# Swapping side chains on a minibinder for a GrpB family protein

The starting design is a 78-residue minibinder that sits against a GrpB family protein from uncultured Campylobacter sp.

Target: MSNKLLSMSLQELWRLFPIRLVPHDPRWGEYFRQEREILRGLLQDHGEIKIHHIGSTAVRGIWAKPIVDILIECSDIAAAKQRLIEAGYLVMSEKGSRCSLNKGYTEAGFAERVFHVHLRNFGDADEIFFRDFLRANADIAERY

Starting design: ESELVRALKLMREASKKEAKKLLDKMKKEGKLSDKEFVRYIEAAEAIEDQSELYDFPAKLEELMEKNGMGEEFKKIFQ

Computed backbone of the complex, before any changes:
Amino acid sequence: MSNKLLSMSLQELWRLFPIRLVPHDPRWGEYFRQEREILRGLLQDHGEIKIHHIGSTAVRGIWAKPIVDILIECSDIAAAKQRLIEAGYLVMSEKGSRCSLNKGYTEAGFAERVFHVHLRNFGDADEIFFRDFLRANADIAERY
Amino acid sequence: ESELVRALKLMREASKKEAKKLLDKMKKEGKLSDKEFVRYIEAAEAIEDQSELYDFPAKLEELMEKNGMGEEFKKIFQ
Repeated sequence: MSNKLLSMSLQELWRLFPIRLVPHDPRWGEYFRQEREILRGLLQDHGEIKIHHIGSTAVRGIWAKPIVDILIECSDIAAAKQRLIEAGYLVMSEKGSRCSLNKGYTEAGFAERVFHVHLRNFGDADEIFFRDFLRANADIAERY
Repeated sequence: ESELVRALKLMREASKKEAKKLLDKMKKEGKLSDKEFVRYIEAAEAIEDQSELYDFPAKLEELMEKNGMGEEFKKIFQ
């Protein structure tokens, strides 16, 4: 018996996992803070880590996809990856030292809270600069 | 690797493939300069994770709507 998802067309998959821009929802900051504490617990033995809310959901006043992007700077990405896998994150990409994982994708579509986690070496965090630029320039076009 | 992860990876790769087909069509129809074509093709090829996947179709949608191909976009991504 094959997974129902593997038999779906591309259009059906996009309907199951859609992206639509919505107005800013302050709950995204709350979801980030709650997940940050979970991630801190999972990675408590990894020495120094820095956890950042990035992406459009981290910027008030712009339309965003309802997926909370989290960037984690850490020294042992392979170990961090393994801890997140054990906690239910799905690995979606590995390139060089970068690893991207998601949580909230299910066989029935998106859960209420959806996260993309990006594991990075310290300093590999240009997304923070972009977020800060948009926060400082709230009138720059967002888009959808 | 679970079947969910496999399906999501296939979704990503199929989306990249379809985006390239649309860009090829636009180029063939004279709707894109060489510079625009290369820029969008390289952006599609650079997609690695789900965050990048979700950012790219919005830009492609805008480009295709400007060129009267919005319905072709919707048939694949909506």

Binder helix 1 lies along a hydrophobic patch that includes target Leu5, Leu13, Trp14, Phe17 and Met92. A loop reaches the target strand bearing Ser93 and Lys95, helix 3 sets binder Tyr54 among target Trp14, Ile19 and Lys65, and helix 4 meets target Leu10, Gln11 and Trp14.

All structures and outcomes here are computed, with labels drawn from predicted interface scores and no measured affinities. Every swap is in the binder, and each variant is built on and compared with the running best.

## p.Asp49Met and p.Tyr54Leu

Problem: What happens with aliphatic side chains in the loop and helix 3?

Solution: The variant is far inferior by the score. No reliable pose emerges. Neither replacement can supply the side-chain hydrogen bonds that Asp49 makes to target Ser100 and Tyr54 makes to the target Phe17 backbone.

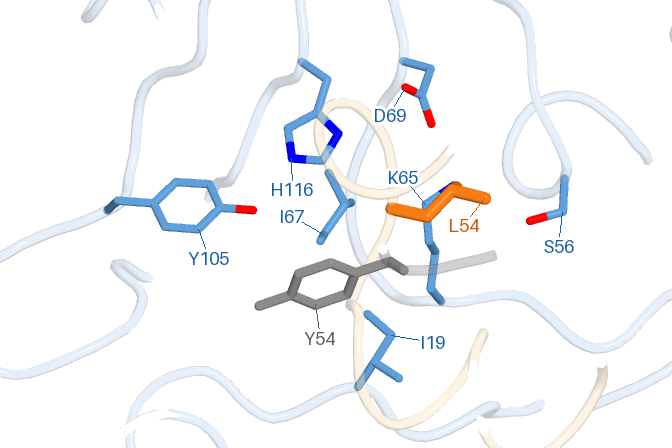
Swap p.Tyr54Leu overlaid on the earlier pose near target Ile19, Lys65 and Ile67, with the old side chain gray, the new one orange and target residues blue. Each close-up shows one of several predicted models, with close polar atoms joined by dashes; the discussion ignores those that don't recur across predictions.

## p.Ala14Trp and p.Ser15Glu

Problem: How do two larger residues fare in helix 1?

Solution: This is expected to be a much weaker binder. Its placement is uncertain. Ala14 rests on target Leu10 and Ser15 hydrogen-bonds to target Trp14, so crowding is plausible.

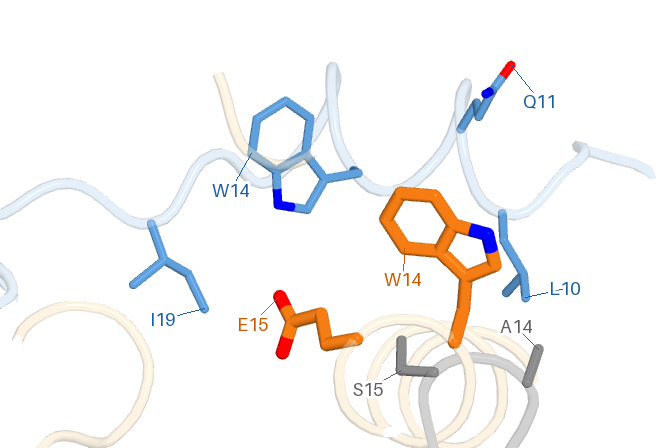
Swaps p.Ala14Trp and p.Ser15Glu near target Leu10, Gln11 and Trp14.

## p.Glu3His and p.Ala7Met

Problem: What do histidine and methionine do early in helix 1?

Solution: The pair is inferior by the score. Met7 extends alanine's contact with target Leu5 to Leu13 and Phe17. However, His3 trades target Asn3 and Leu6 for Ser2, and binder Ser51 loses its hydrogen bond to target Asp69.

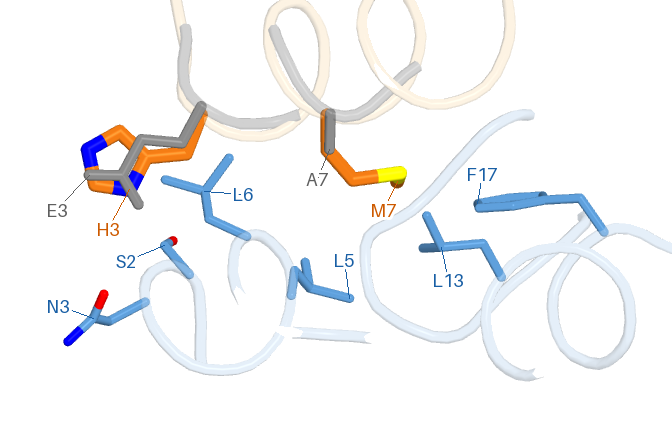
Swaps p.Glu3His and p.Ala7Met near target Ser2, Leu5 and Phe17.

## p.Gln50Asp and p.Tyr54Asp

Problem: How does helix 3 take two aspartates?

Solution: A much weaker binder is expected. Position 50 leaves target Met92 and His116, while position 54 gives up tyrosine's broad packing and makes only a backbone hydrogen bond to target Lys65. Short, charged side chains probably cover these surfaces poorly.

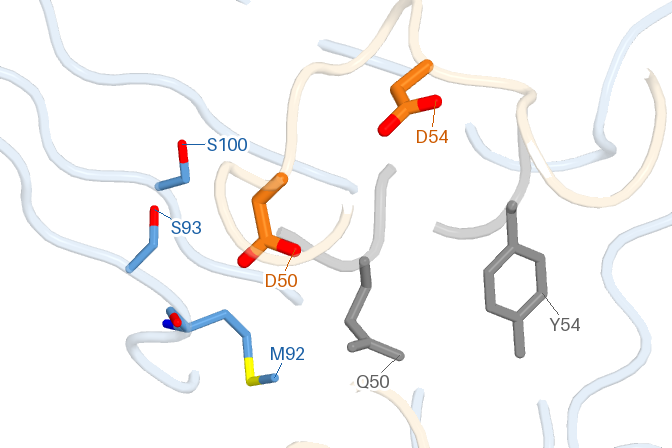
Swaps p.Gln50Asp and p.Tyr54Asp, with the old binder overlaid on the new pose, showing target Met92, Ser93 and Ser100.

## p.Leu4Ala and p.Gln78Met

Problem: What follows from a swap near each end?

Solution: The variant is far inferior by the score. It finds no dependable pose. Gln78 bonds to target Arg15 through its backbone, which methionine retains, so shortening Leu4 against target Leu5, Leu90 and Thr106 is the likelier, though unproven, cause.

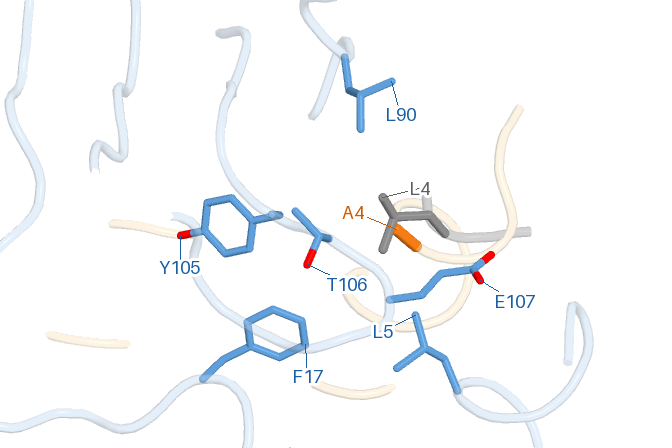
Swap p.Leu4Ala near target Leu5, Leu90 and Thr106.

## p.Tyr54Arg and p.Ile76Val

Problem: How do arginine in helix 3 and valine in helix 4 combine?

Solution: They are expected to make a much weaker binder. The swaps remove the tyrosine ring and trim a contact with target Leu10, but without a trustworthy pose their effects cannot be separated.

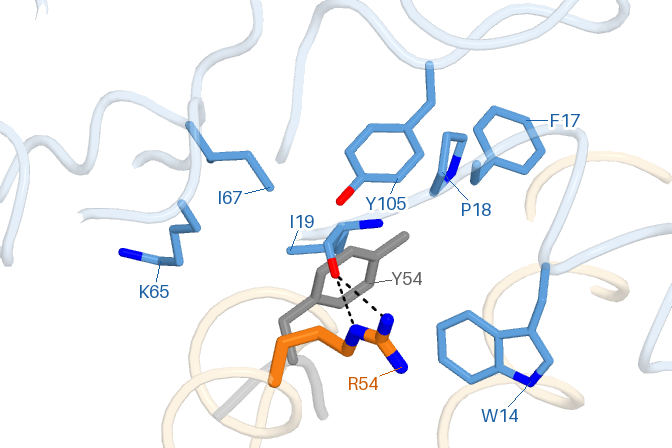
Swap p.Tyr54Arg near target Trp14, Phe17 and Ile19.

## p.Glu48Asp and p.Glu61Arg

Problem: What comes of a shorter loop acid and a charge reversal in helix 3?

Solution: The variant is superior by the score and becomes the running best. Asp48 hydrogen-bonds to target Ser93 through its side chain, where glutamate used its backbone, but loses the salt bridge to target Lys95. Position 61 has no steady contact before or after, so the gain is hard to explain.

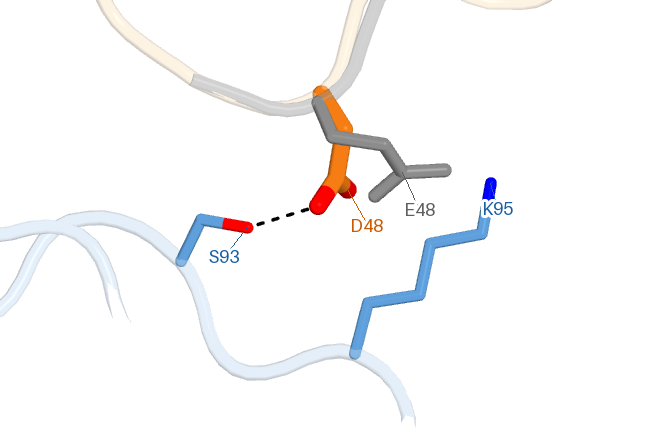
Swap p.Glu48Asp beside target Ser93 and Lys95.

## p.Leu10Tyr and p.Gln50Trp

Problem: What do aromatic rings do in helices 1 and 3?

Solution: A weaker binder is expected. Tyr10 reaches target Leu13 and Trp50 adds target Asn102, but binder Asp48 loses its bond to target Ser93. The extra bulk may shift the loop.

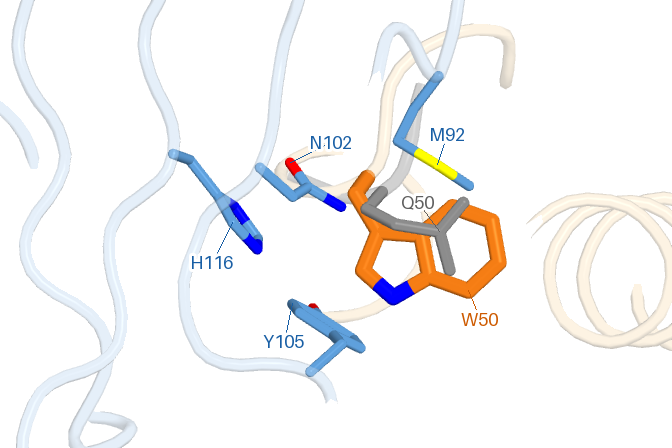
Swap p.Gln50Trp among target Met92, Asn102, Tyr105 and His116.

## p.Leu4Ile and p.Pro57Met

Problem: How do isoleucine in helix 1 and methionine in helix 3 fare?

Solution: This is expected to be a stronger binder, and both swaps carry forward. Ile4 keeps leucine's partners and adds target Tyr105. Met57 rests on target Trp14, where proline met Ile19. Better hydrophobic fit may outweigh binder Ser51's lost bond to target Asp69.

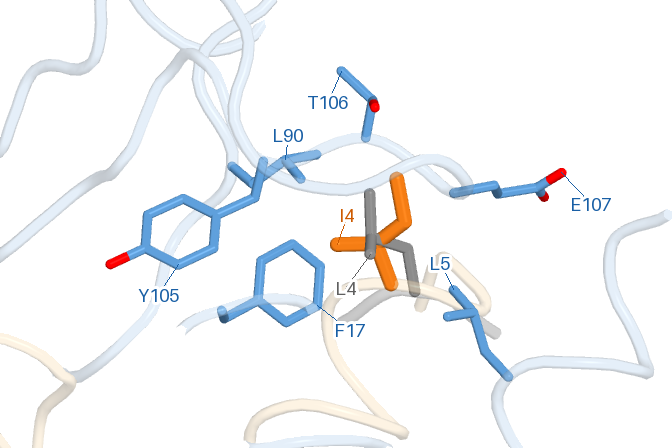
Swap p.Leu4Ile among target Leu5, Leu90, Tyr105 and Thr106.

## p.Tyr54Arg and p.Arg61Gln

Problem: What happens when arginine at 54 is paired with glutamine at 61?

Solution: The variant is about level by the score, so the running best stays. Arg54 loses target Trp14 and Ile19, but hydrogen-bonds to the backbone of target Phe17 and Pro18 and still packs against Lys65, Ile67 and Phe110. Position 61 only grazes target Ile19 either way. Arginine's earlier result at 54 thus appears to depend on context.

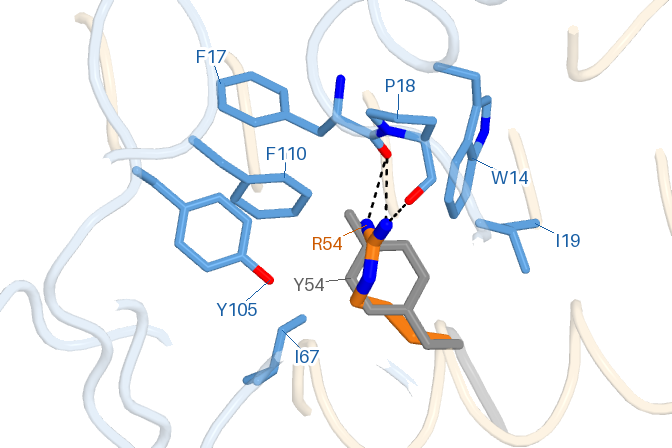
Swap p.Tyr54Arg near target Phe17, Pro18 and Phe110.

## p.Arg12His and p.Phe77Leu

Problem: What do histidine in helix 1 and leucine in helix 4 bring?

Solution: The result is inferior by the score. His12 settles onto target Met92, which arginine only brushed, and Leu77 keeps phenylalanine's contact with target Trp14. The contacts leave the drop unexplained.

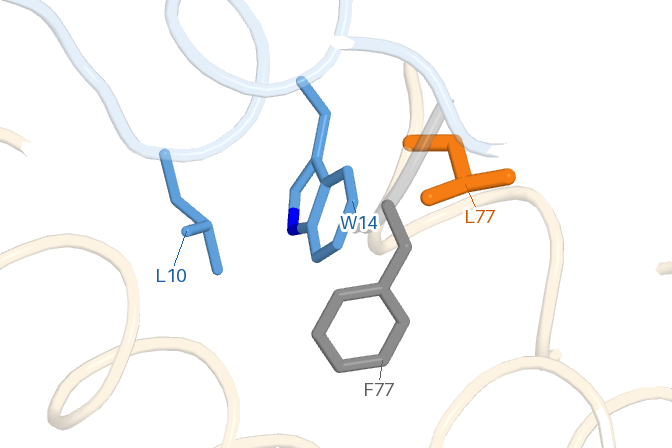
Swap p.Phe77Leu near target Leu10 and Trp14.

## p.Val5Trp and p.Ser51Asn

Problem: How does enlarging positions 5 and 51 play out?

Solution: The variant is expected to be a weaker binder. Trp5 exchanges packing on target Leu90 for a hydrogen bond to the Val91 backbone, and Asn51 bonds to target His116. These gains may not repay the lost links from binder Asp48, Asp49 and Asp55 to target Ser93, Ser100 and Lys65.

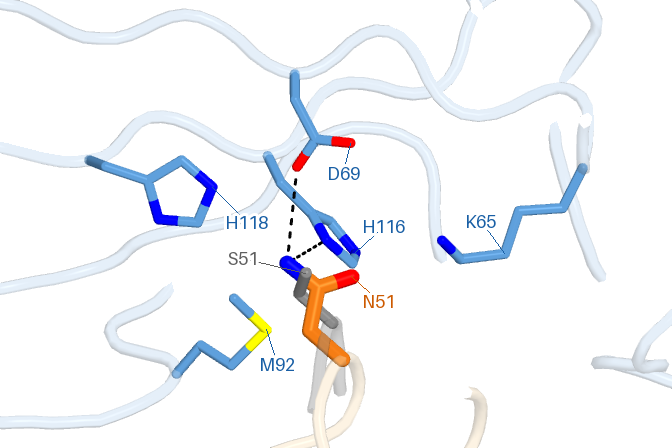
Swap p.Ser51Asn near target Asp69, His116 and His118.

## p.Tyr54Trp and p.Phe77Glu

Problem: What if one aromatic residue grows and another becomes an acid?

Solution: The pair is far inferior by the score. Trp54 hydrogen-bonds to target Tyr105 instead of the Phe17 backbone, and Glu77 forms a salt bridge with target Arg20. Both leave target Trp14, as does binder Leu53, and uncovering that ring is probably costly.

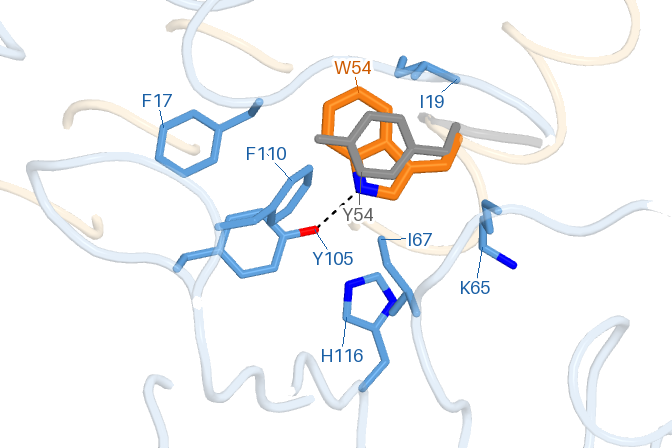
Swap p.Tyr54Trp among target Phe17, Ile19, Lys65 and Tyr105.

## p.Ala46Met and p.Asp48Glu

Problem: What does methionine in helix 2 do alongside a return to glutamate at 48?

Solution: A binder of similar strength is expected, and neither swap is kept. Met46 finds no steady partner, while position 48 moves from target Ser93 to Lys95. Either acid seems acceptable.

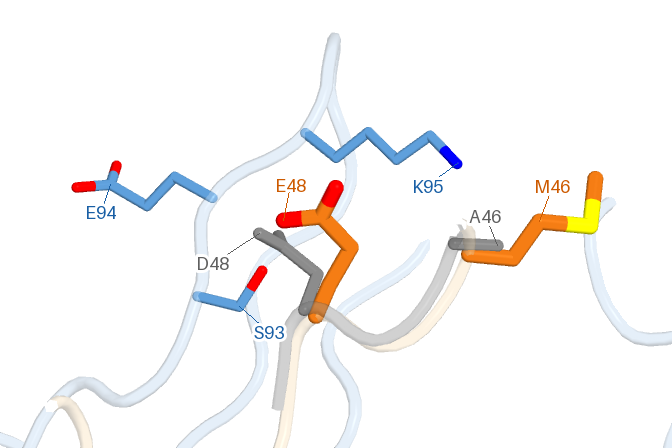
Swaps p.Asp48Glu and p.Ala46Met near target Ser93 and Lys95.

## p.Leu10Arg and p.Ala58Ile

Problem: How do arginine in helix 1 and isoleucine in helix 3 fare?

Solution: The variant is superior by the score and becomes the running best. Arg10 packs against target Leu6, which leucine only skimmed, and Ile58 reaches target Leu21, beyond alanine's light touch on Ile19. Both plausibly widen the interface, though neither is tested alone.

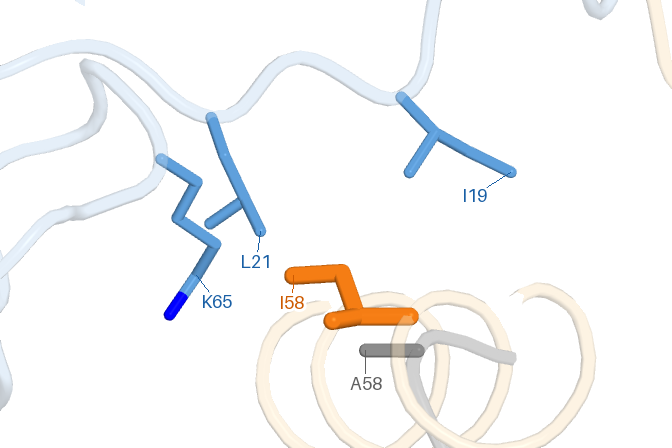
Swap p.Ala58Ile near target Ile19 and Leu21.

## p.Met57Phe and p.Phe77Ala

Problem: What if helix 3 gains a ring and helix 4 loses one?

Solution: The variant is expected to be a weaker binder. Both positions still touch target Trp14, but 57 loses target Ile19 and 77 loses target Leu10, suggesting thinner hydrophobic coverage.

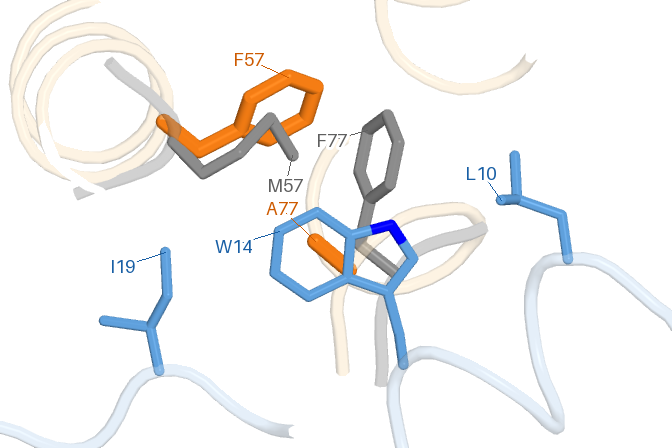
Swaps p.Met57Phe and p.Phe77Ala around target Leu10, Trp14 and Ile19.

## p.Ala7Lys and p.Glu18Leu

Problem: What happens when helix 1 gains a base and loses an acid?

Solution: This is far inferior by the score. Lys7 gives up alanine's packing on target Leu5 and Leu6, and binder Glu3 and Arg6 also lose contacts. Position 18 stays marginal, so a long, charged side chain among leucines is the likelier culprit.

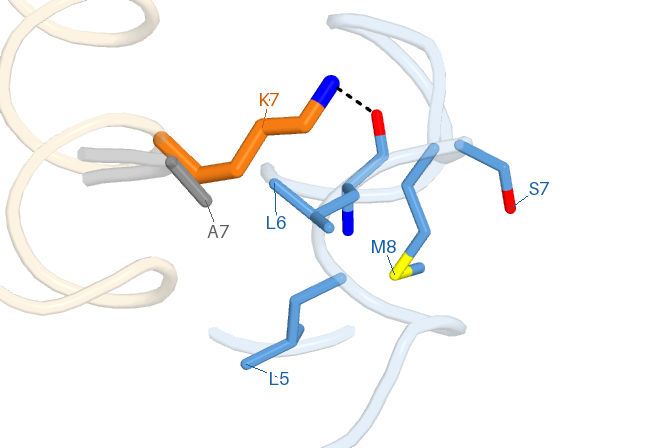
Swap p.Ala7Lys near target Leu5, Leu6 and Met8.

## p.Ser15Ala and p.Asp49Tyr

Problem: How do alanine in helix 1 and tyrosine in the loop fare?

Solution: A much weaker binder is expected. Both residues pack against the target, but Ala15 lacks serine's hydrogen bond to target Trp14, and Tyr49 loses aspartate's bonds to target Ser100 and His118. Packing apparently cannot replace these polar links.

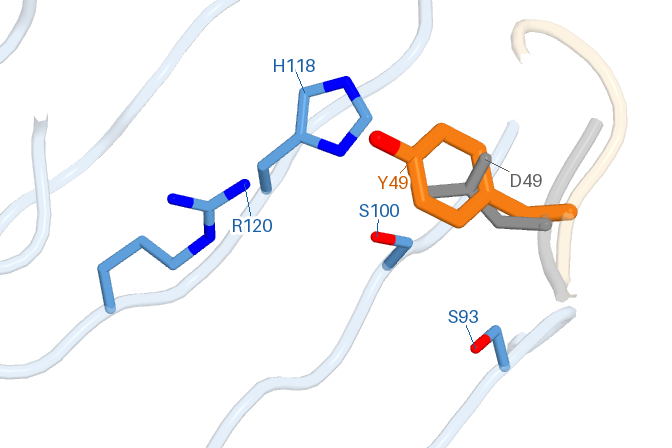
Swap p.Asp49Tyr near target Ser93, Ser100 and His118.

## The final design

The overall best carries p.Leu4Ile, p.Leu10Arg, p.Glu48Asp, p.Pro57Met, p.Ala58Ile and p.Glu61Arg. It is far superior to the start by the score, with a confidently predicted interface in which binder Arg61 now hydrogen-bonds to the target Ile19 backbone.

Final design: ESEIVRALKRMREASKKEAKKLLDKMKKEGKLSDKEFVRYIEAAEAIDDQSELYDFMIKLRELMEKNGMGEEFKKIFQ

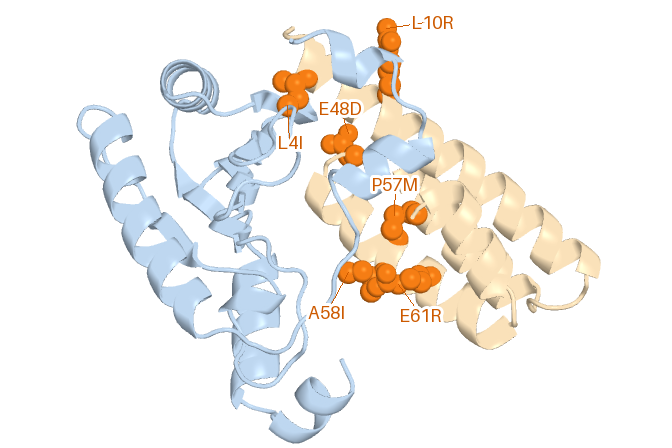
The final complex, with the target pale blue, the binder pale orange and the changed side chains as orange spheres.

## What this target wants

The predictions favor hydrophobic cover on target Trp14, supplied by binder Met11, Leu53, Tyr54, Met57 and Phe77. They also favor aliphatic residues at binder positions 4, 5 and 8 against target Leu5, Leu90 and Met92, and side chains long enough at 10 and 58 to reach target Leu6 and Leu21.

Binder position 54 appears to need both packing and a hydrogen bond to the target Phe17 backbone. Tyrosine provides these, as does arginine in one context. The favored polar residues are Ser15, an acid at 48, Asp49, Gln50 and Ser51.

Since swaps come in pairs, individual blame is tentative. Still, the predictions argue against enlarging binder positions 7 or 14, shrinking 4 or 77, and buying new contacts at the expense of the loop's hydrogen bonds or the cover on target Trp14.